Engineer: The target is a DUF7811 domain-containing protein from Chlamydomonadales, possibly just one domain of it: MHRKQLVRPMPTWEEQSLCIGATFSVAATNGMDDTRRVSIEGFCQSVDYLFASVQDALESDLGGEVLMHERQIKSGLHEVLKLTVAVPFLFGVPPQLEVLNEAIRTGGGIVDRVRHVWLIQAGSGL

The starting binder is a nanobody: QVQLVESGGGLVQAGGSLRLSCAASGSTISTLSVGWYRQAPGKQRELVAAIFRKGRTSYADSVKGRFTLSRDNAKNTVYLQMNSLKPEDTAVYYCNVGAPDNYWGQGTQVTVSS

Predicted starting complex, target first:
Amino acid sequence: MHRKQLVRPMPTWEEQSLCIGATFSVAATNGMDDTRRVSIEGFCQSVDYLFASVQDALESDLGGEVLMHERQIKSGLHEVLKLTVAVPFLFGVPPQLEVLNEAIRTGGGIVDRVRHVWLIQAGSGL
Amino acid sequence: QVQLVESGGGLVQAGGSLRLSCAASGSTISTLSVGWYRQAPGKQRELVAAIFRKGRTSYADSVKGRFTLSRDNAKNTVYLQMNSLKPEDTAVYYCNVGAPDNYWGQGTQVTVSS
Repeated sequence: MHRKQLVRPMPTWEEQSLCIGATFSVAATNGMDDTRRVSIEGFCQSVDYLFASVQDALESDLGGEVLMHERQIKSGLHEVLKLTVAVPFLFGVPPQLEVLNEAIRTGGGIVDRVRHVWLIQAGSGL
Repeated sequence: QVQLVESGGGLVQAGGSLRLSCAASGSTISTLSVGWYRQAPGKQRELVAAIFRKGRTSYADSVKGRFTLSRDNAKNTVYLQMNSLKPEDTAVYYCNVGAPDNYWGQGTQVTVSS
């Protein structure tokens, strides 16, 4: 037997992104040693503006580069931007992770999640 | 298999200069990302400077303006020109080809006396 409920559900992650326009995922390493990684995920209104802001920061303040760039349109007009970037001093002194986060925000990105991944290997004697 | 040989290290007085060389064999250096790392006694190895496949260079704040990376494709070699050297620059310097290859040289000692 089906039950009908009048409760309006909370908007899903996907519904919220359609109101904002797009989602993004930025994966960052120092470009030399990939045993440490940061994943930054969130929402933006324009993938072009976000990409331009990140690319500008890489070429000026961060001294890095875009390693991979992928854009897809899903579920009608929902865009997804995936970036892989090298930030040479991401984990330096001072670390540049917050500079990368600020470039994302300047490009209209709303950061939802930042994840750190470490691989503990013999070659990581750094 | 890529092999990397560093040279050019030595003892120098503060304010002096040295040029480190990283000669590659087994691959063309112009298609690789190459980094210089250094490790002082009791400290972790740190990235000092990098040149990426597209030719962009990047430097640690502590060496910016004093160190210059360059690439000589004819000699298949990357150079690190180190000027205005300080005792704090004393370390073993390593050349590295970055991921995914992850090759390292044996290192060259740089000692800067005060």

How does it sit?

Analyst: It has no reliably placed pose. All structures and binding changes here are computed, not measured. Numbering runs sequentially along each chain, without an antibody scheme, and each variant is compared with the parent sequence, the best design so far.

Engineer: Suppose we introduce V97F in CDR3. What happens to binding?

Analyst: Predicted binding decreases. Neither version settles on the target, so contacts can't explain why the larger ring fares worse.

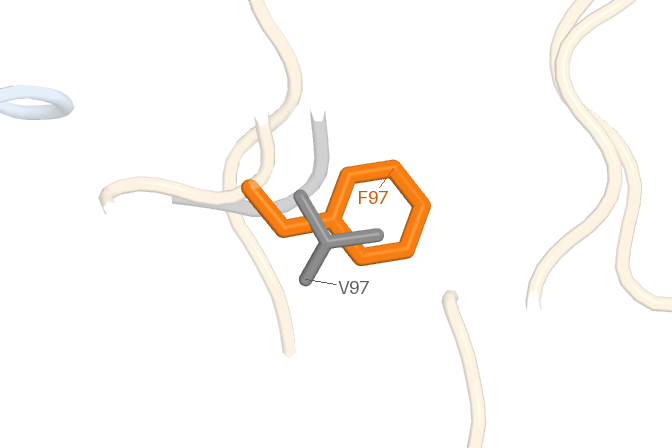
V97F, with no target residue close enough to draw; close-ups show old side chains gray, new ones orange and target residues blue. The close-ups each come from a single predicted structure, whose polar contacts are dashed; some don't hold up in repeat predictions, and the text doesn't count them.

Engineer: Does S58V in CDR2 leave binding unchanged?

Analyst: No, predicted binding goes down. Valine replaces a hydroxyl-bearing side chain with a branched, nonpolar one, but there is still no dependable pose to interpret.

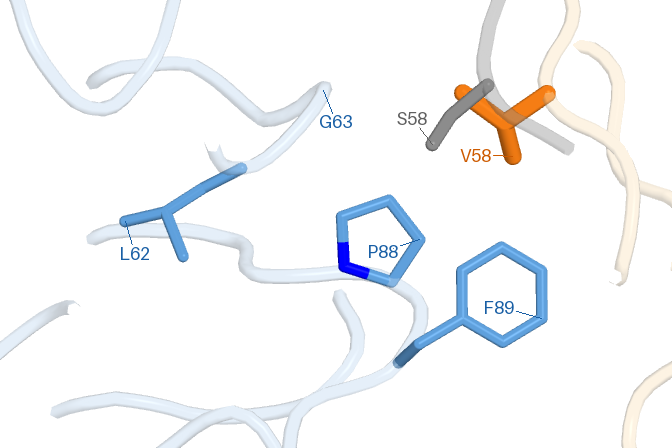
S58V with target Leu62, Gly63, Pro88 and Phe89.

Engineer: Does F52M/A99P weaken or strengthen the association?

Analyst: It strengthens the modelled association and becomes the parent sequence. A defined pose appears: Met52 in CDR2 rests against target Gly64, Glu65 and Pro88, and Pro99 in CDR3 against target Gly31 and Asp34. Flexible methionine may fit better than a ring, and proline may stiffen its loop, but their contributions can't be separated.

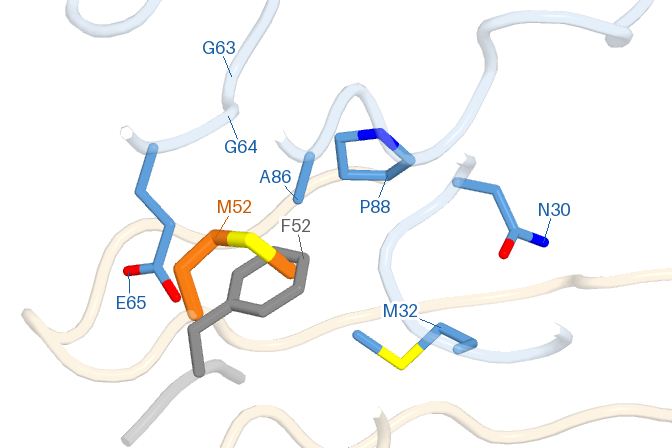
F52M with target residues including Gly64, Glu65 and Pro88.

Engineer: How does M52Q/S58D, both in CDR2, alter recognition?

Analyst: Predicted recognition worsens, and the pose becomes uncertain. Met52 supplied nonpolar packing, while Ser58 hydrogen-bonded to the target's Gly63 backbone and lay against its Pro88 and Phe89. An amide or a charge might suit this greasy patch poorly; either could be responsible.

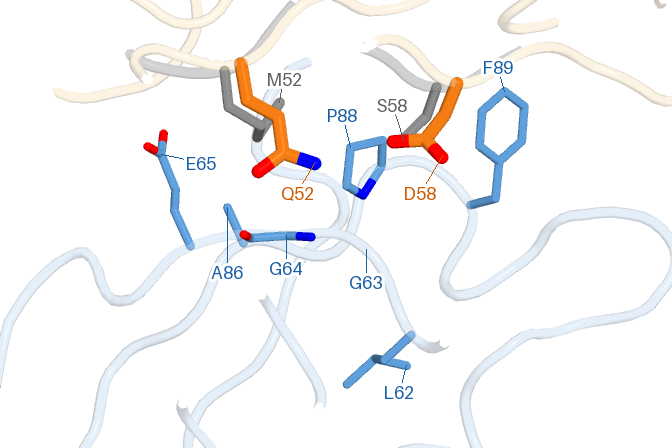
M52Q/S58D with target residues including Gly63, Glu65, Pro88 and Phe89.

Engineer: What happens to binding with R53N in CDR2?

Analyst: Predicted binding stays about level, so Arg53 remains. Asparagine trades the salt bridge to target Glu65 for a hydrogen bond, keeping the backbone bond and packing there. Binder Ser33 switches its hydrogen bond from Glu65 to the target's Gly31 backbone, and two packing contacts elsewhere disappear. The charge seems dispensable.

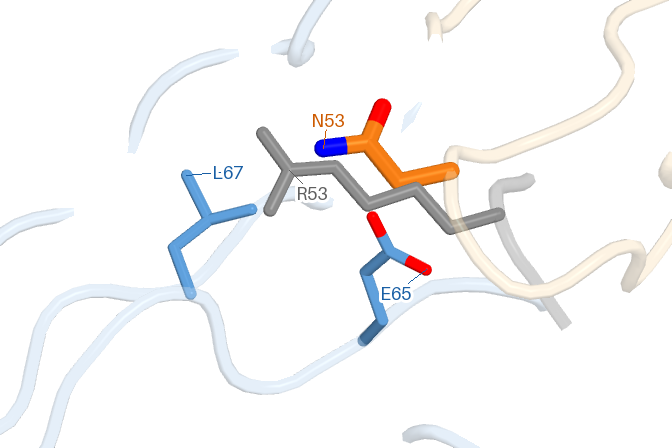
R53N with target Glu65 and Leu67.

Engineer: Does N102L in CDR3 leave binding unchanged?

Analyst: No, computed binding goes up, and Leu102 carries forward. Asparagine grazed target Met32 and Asp34; leucine also brushes Asp33 and Gln121. Meanwhile, binder Ser33 loses its bond to Glu65 and binder Asn96 its packing on Met32. These contacts don't readily explain the gain.

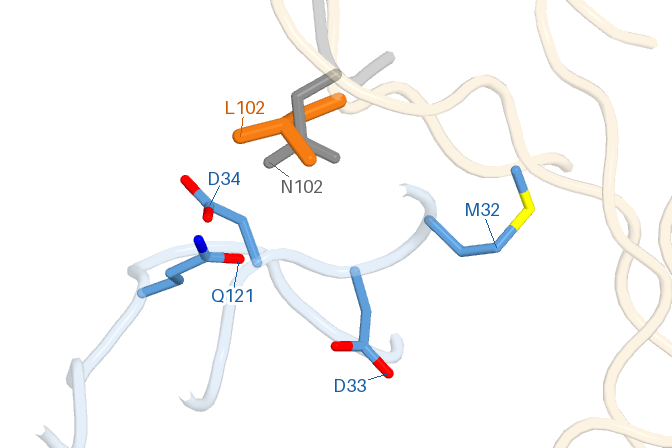
N102L with target Met32, Asp33, Asp34 and Gln121.

Engineer: Does S33W in CDR1 weaken or strengthen the association?

Analyst: It greatly weakens the predicted association. Serine lightly touched target Gly31, Met32 and Glu65; with tryptophan, no reliable pose remains. A broad, rigid ring probably doesn't fit between that loop and strand.

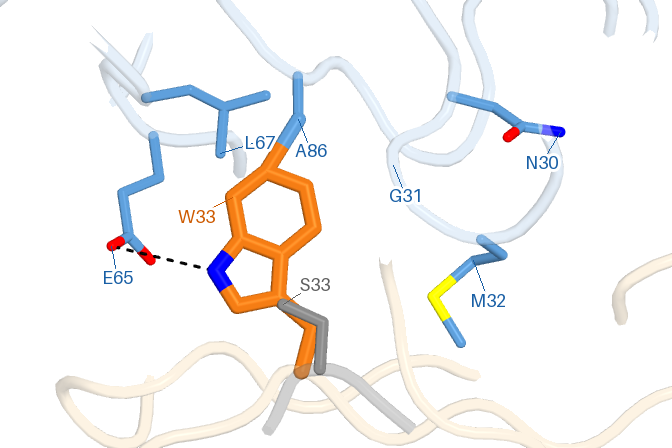
S33W with target residues including Gly31, Met32 and Glu65.

Engineer: How does R56S in CDR2 alter recognition?

Analyst: Modelled recognition improves, and Ser56 joins the parent sequence. Arginine hydrogen-bonded to the backbone of the target's helical Glu59 and leaned on it and Gly63. Serine keeps only the Gly63 contact. Lost contacts don't explain an improvement, though pinning down a long side chain may have cost more than it returned.

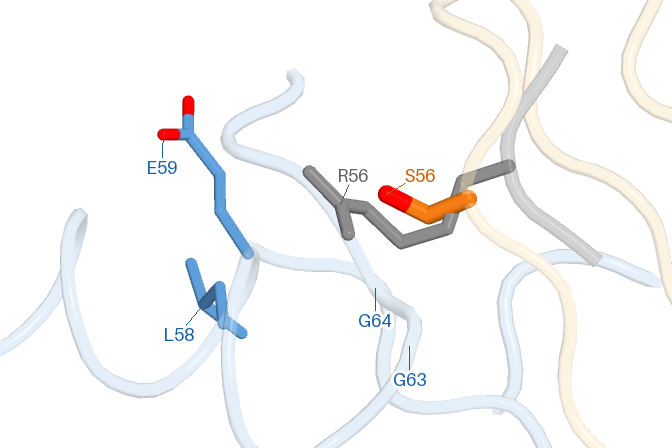
R56S with target Leu58, Glu59, Gly63 and Gly64.

Engineer: Say we make D101S in CDR3. What happens to binding?

Analyst: Predicted binding decreases. Neither residue touches the target consistently, but the binder's framework Tyr37 loses its hydrogen bonds to target Asn30 and Asp33. Asp101 may help indirectly, by shaping CDR3.

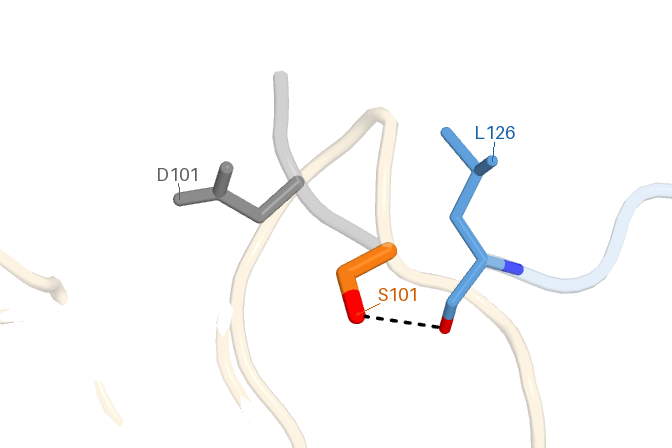
D101S with target Leu126, the old binder laid onto the new pose.

Engineer: Does A50S/S58G, both in CDR2, leave binding unchanged?

Analyst: Yes, roughly unchanged in the prediction, and neither is kept. Ser50 sits against target Pro88 as alanine did. Gly58 only skims target Gly63 and Phe89, where serine packed on Phe89, while binder Lys54 gains a backbone hydrogen bond to target Glu65. Small residues seem tolerated, although effects could be cancelling.

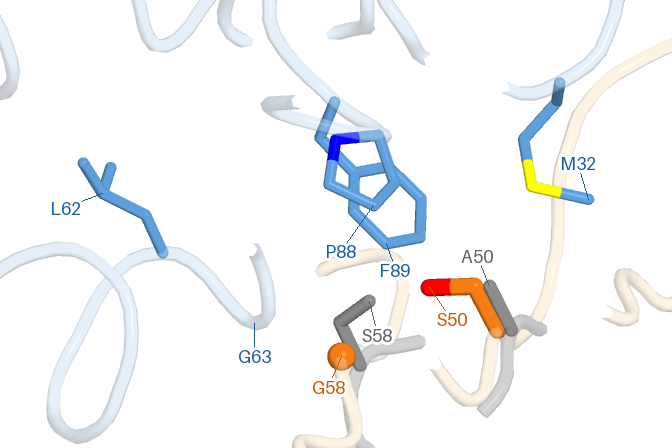
A50S/S58G with target residues including Gly63, Pro88 and Phe89.

Engineer: Does S58D/G98S weaken or strengthen the association?

Analyst: It sharply weakens the computed association, leaving no settled pose. Ser58 lay against target Phe89, and Gly98 in CDR3 grazed target Gly31 and Met32. Asp58 has now appeared in two losing pairs, suggesting that negative charge beside the ring is unwelcome, but replacing glycine could also crowd or distort CDR3.

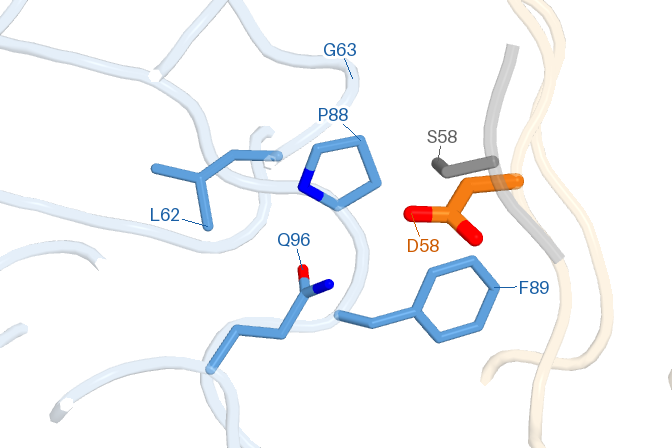
S58D with target residues including Gly63, Pro88 and Phe89.

Engineer: How does S33R in CDR1 alter recognition?

Analyst: Predicted recognition improves, and Arg33 is kept. Where serine made only glancing contact, arginine forms a salt bridge with target Glu65, hydrogen-bonds to the Gly31 backbone and lies along Met32, Glu65 and Leu67. Binder Arg53 also gains a backbone bond to Glu65. A slender, flexible chain with a positive tip apparently fits where tryptophan couldn't.

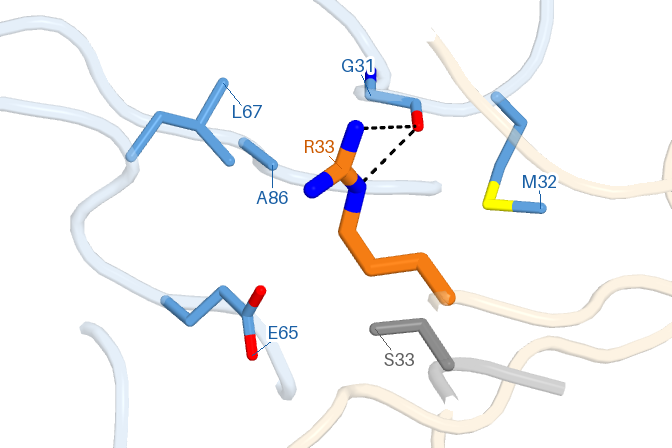
S33R with target residues including Gly31, Met32, Glu65 and Leu67.

Engineer: What happens to binding if L102S goes into CDR3?

Analyst: Modelled binding stays about the same, and Leu102 remains. Leucine's faint contacts with target Met32 and Gln121 vanish. Binder Arg33 and Asn96 lose contacts with Met32, while Tyr37 gains a bond to the target's Asp33 backbone. The earlier gain at 102 therefore may not reflect a need for nonpolar packing.

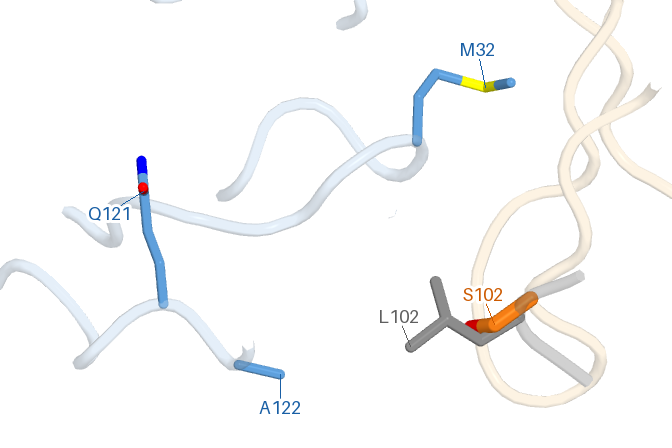
L102S with target Met32, Gln121 and Ala122.

Engineer: Does R33V in CDR1 leave binding unchanged?

Analyst: No, predicted binding goes down. Valine packs against target Gly31 and Met32 but offers neither the Glu65 salt bridge nor the Gly31 hydrogen bond. Binder Tyr37 and Asn96 also lose hydrogen bonds. New contacts from binder Leu47 to Met32 and Arg53 to Leu67 apparently can't replace arginine's reach and charge.

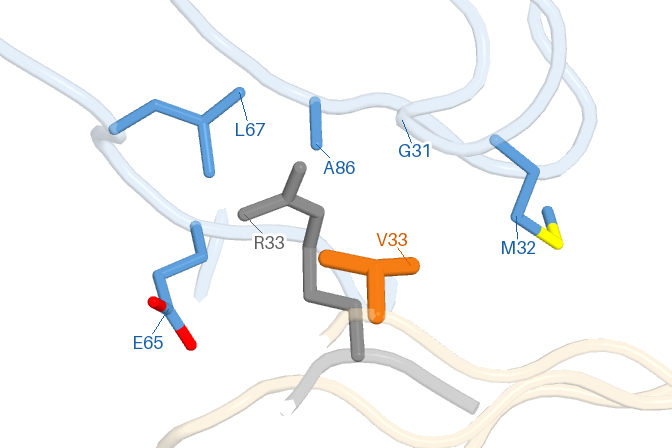
R33V with target residues including Gly31, Met32, Glu65 and Leu67.

Engineer: Does R53S in CDR2 weaken or strengthen the association?

Analyst: Neither, to any clear extent in the prediction, so Arg53 stays. Serine gives up the salt bridge and packing on target Glu65, but hydrogen-bonds to it and keeps the backbone bond; binder Lys54 adds another. As with asparagine, backbone bonding plus a polar side chain seems sufficient.

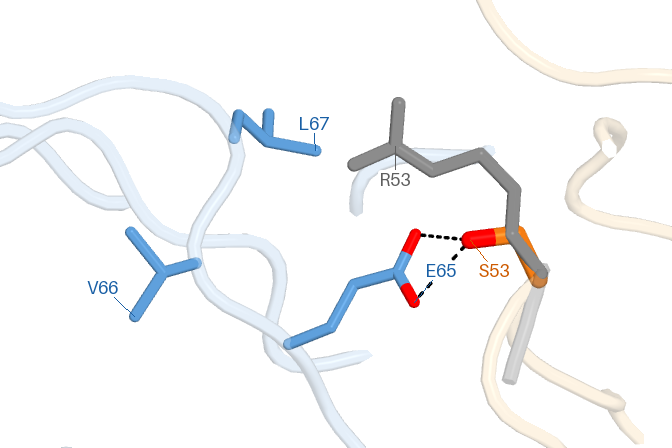
R53S with target Glu65, Val66 and Leu67.

Engineer: How does S58Q in CDR2 alter recognition?

Analyst: Predicted recognition is essentially unchanged, and Ser58 stays. Glutamine preserves the packing on target Phe89 and reaches the target's Asp61 backbone with a hydrogen bond. There seems to be room for a longer neutral side chain, though the extra bond brings no evident benefit.

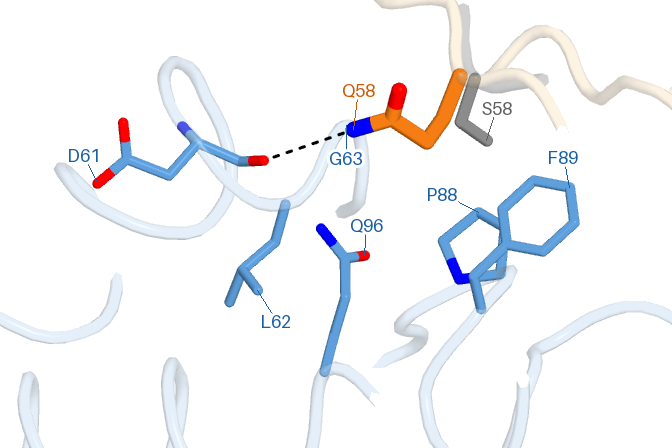
S58Q with target residues including Asp61, Gly63, Pro88 and Phe89.

Engineer: Which design comes out best overall?

Analyst: The one carrying S33R/F52M/R56S/A99P/N102L: QVQLVESGGGLVQAGGSLRLSCAASGSTISTLRVGWYRQAPGKQRELVAAIMRKGSTSYADSVKGRFTLSRDNAKNTVYLQMNSLKPEDTAVYYCNVGPPDLYWGQGTQVTVSS

It is predicted to bind far better than the start, with a confidently modelled interface.

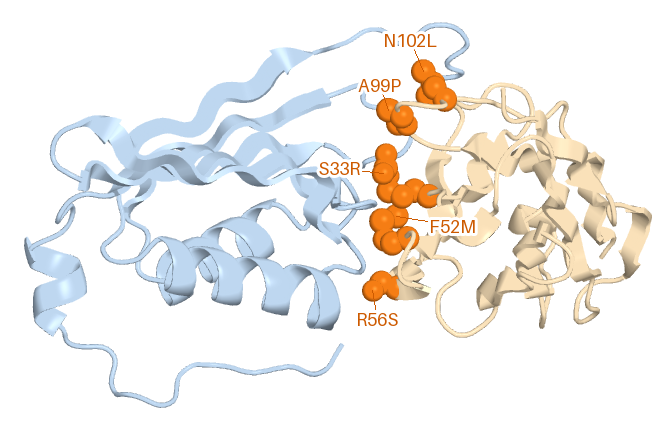
The final complex, with the target pale blue, the binder pale orange and side chains differing from the start as orange spheres.

Engineer: So what does this target want from a binder?

Analyst: The predictions favor covering three neighbouring features. At the target's Glu65 strand, they favor a long, positive side chain at binder position 33, flexible nonpolar Met52, and a backbone hydrogen bond from position 53, where arginine, asparagine and serine all serve.

The target's Asn30 to Asp34 loop takes hydrogen bonds from binder Arg33, Tyr37 and Asn96, with Pro99 packed against it and Asp101 perhaps helping indirectly. The target's Pro88 and Phe89 patch meets binder Leu47, Ala50, Met52, Ser58 and Ala60, all nonpolar or small. Nearby, serine is preferred to arginine at binder position 56.

The predictions argue against tryptophan or valine at binder position 33 and serine at 101. Asp58, Gln52 and Ser98 are suspect, though they appear only in paired changes, and Phe97 and Val58 fare worse only in a design without a reliable pose.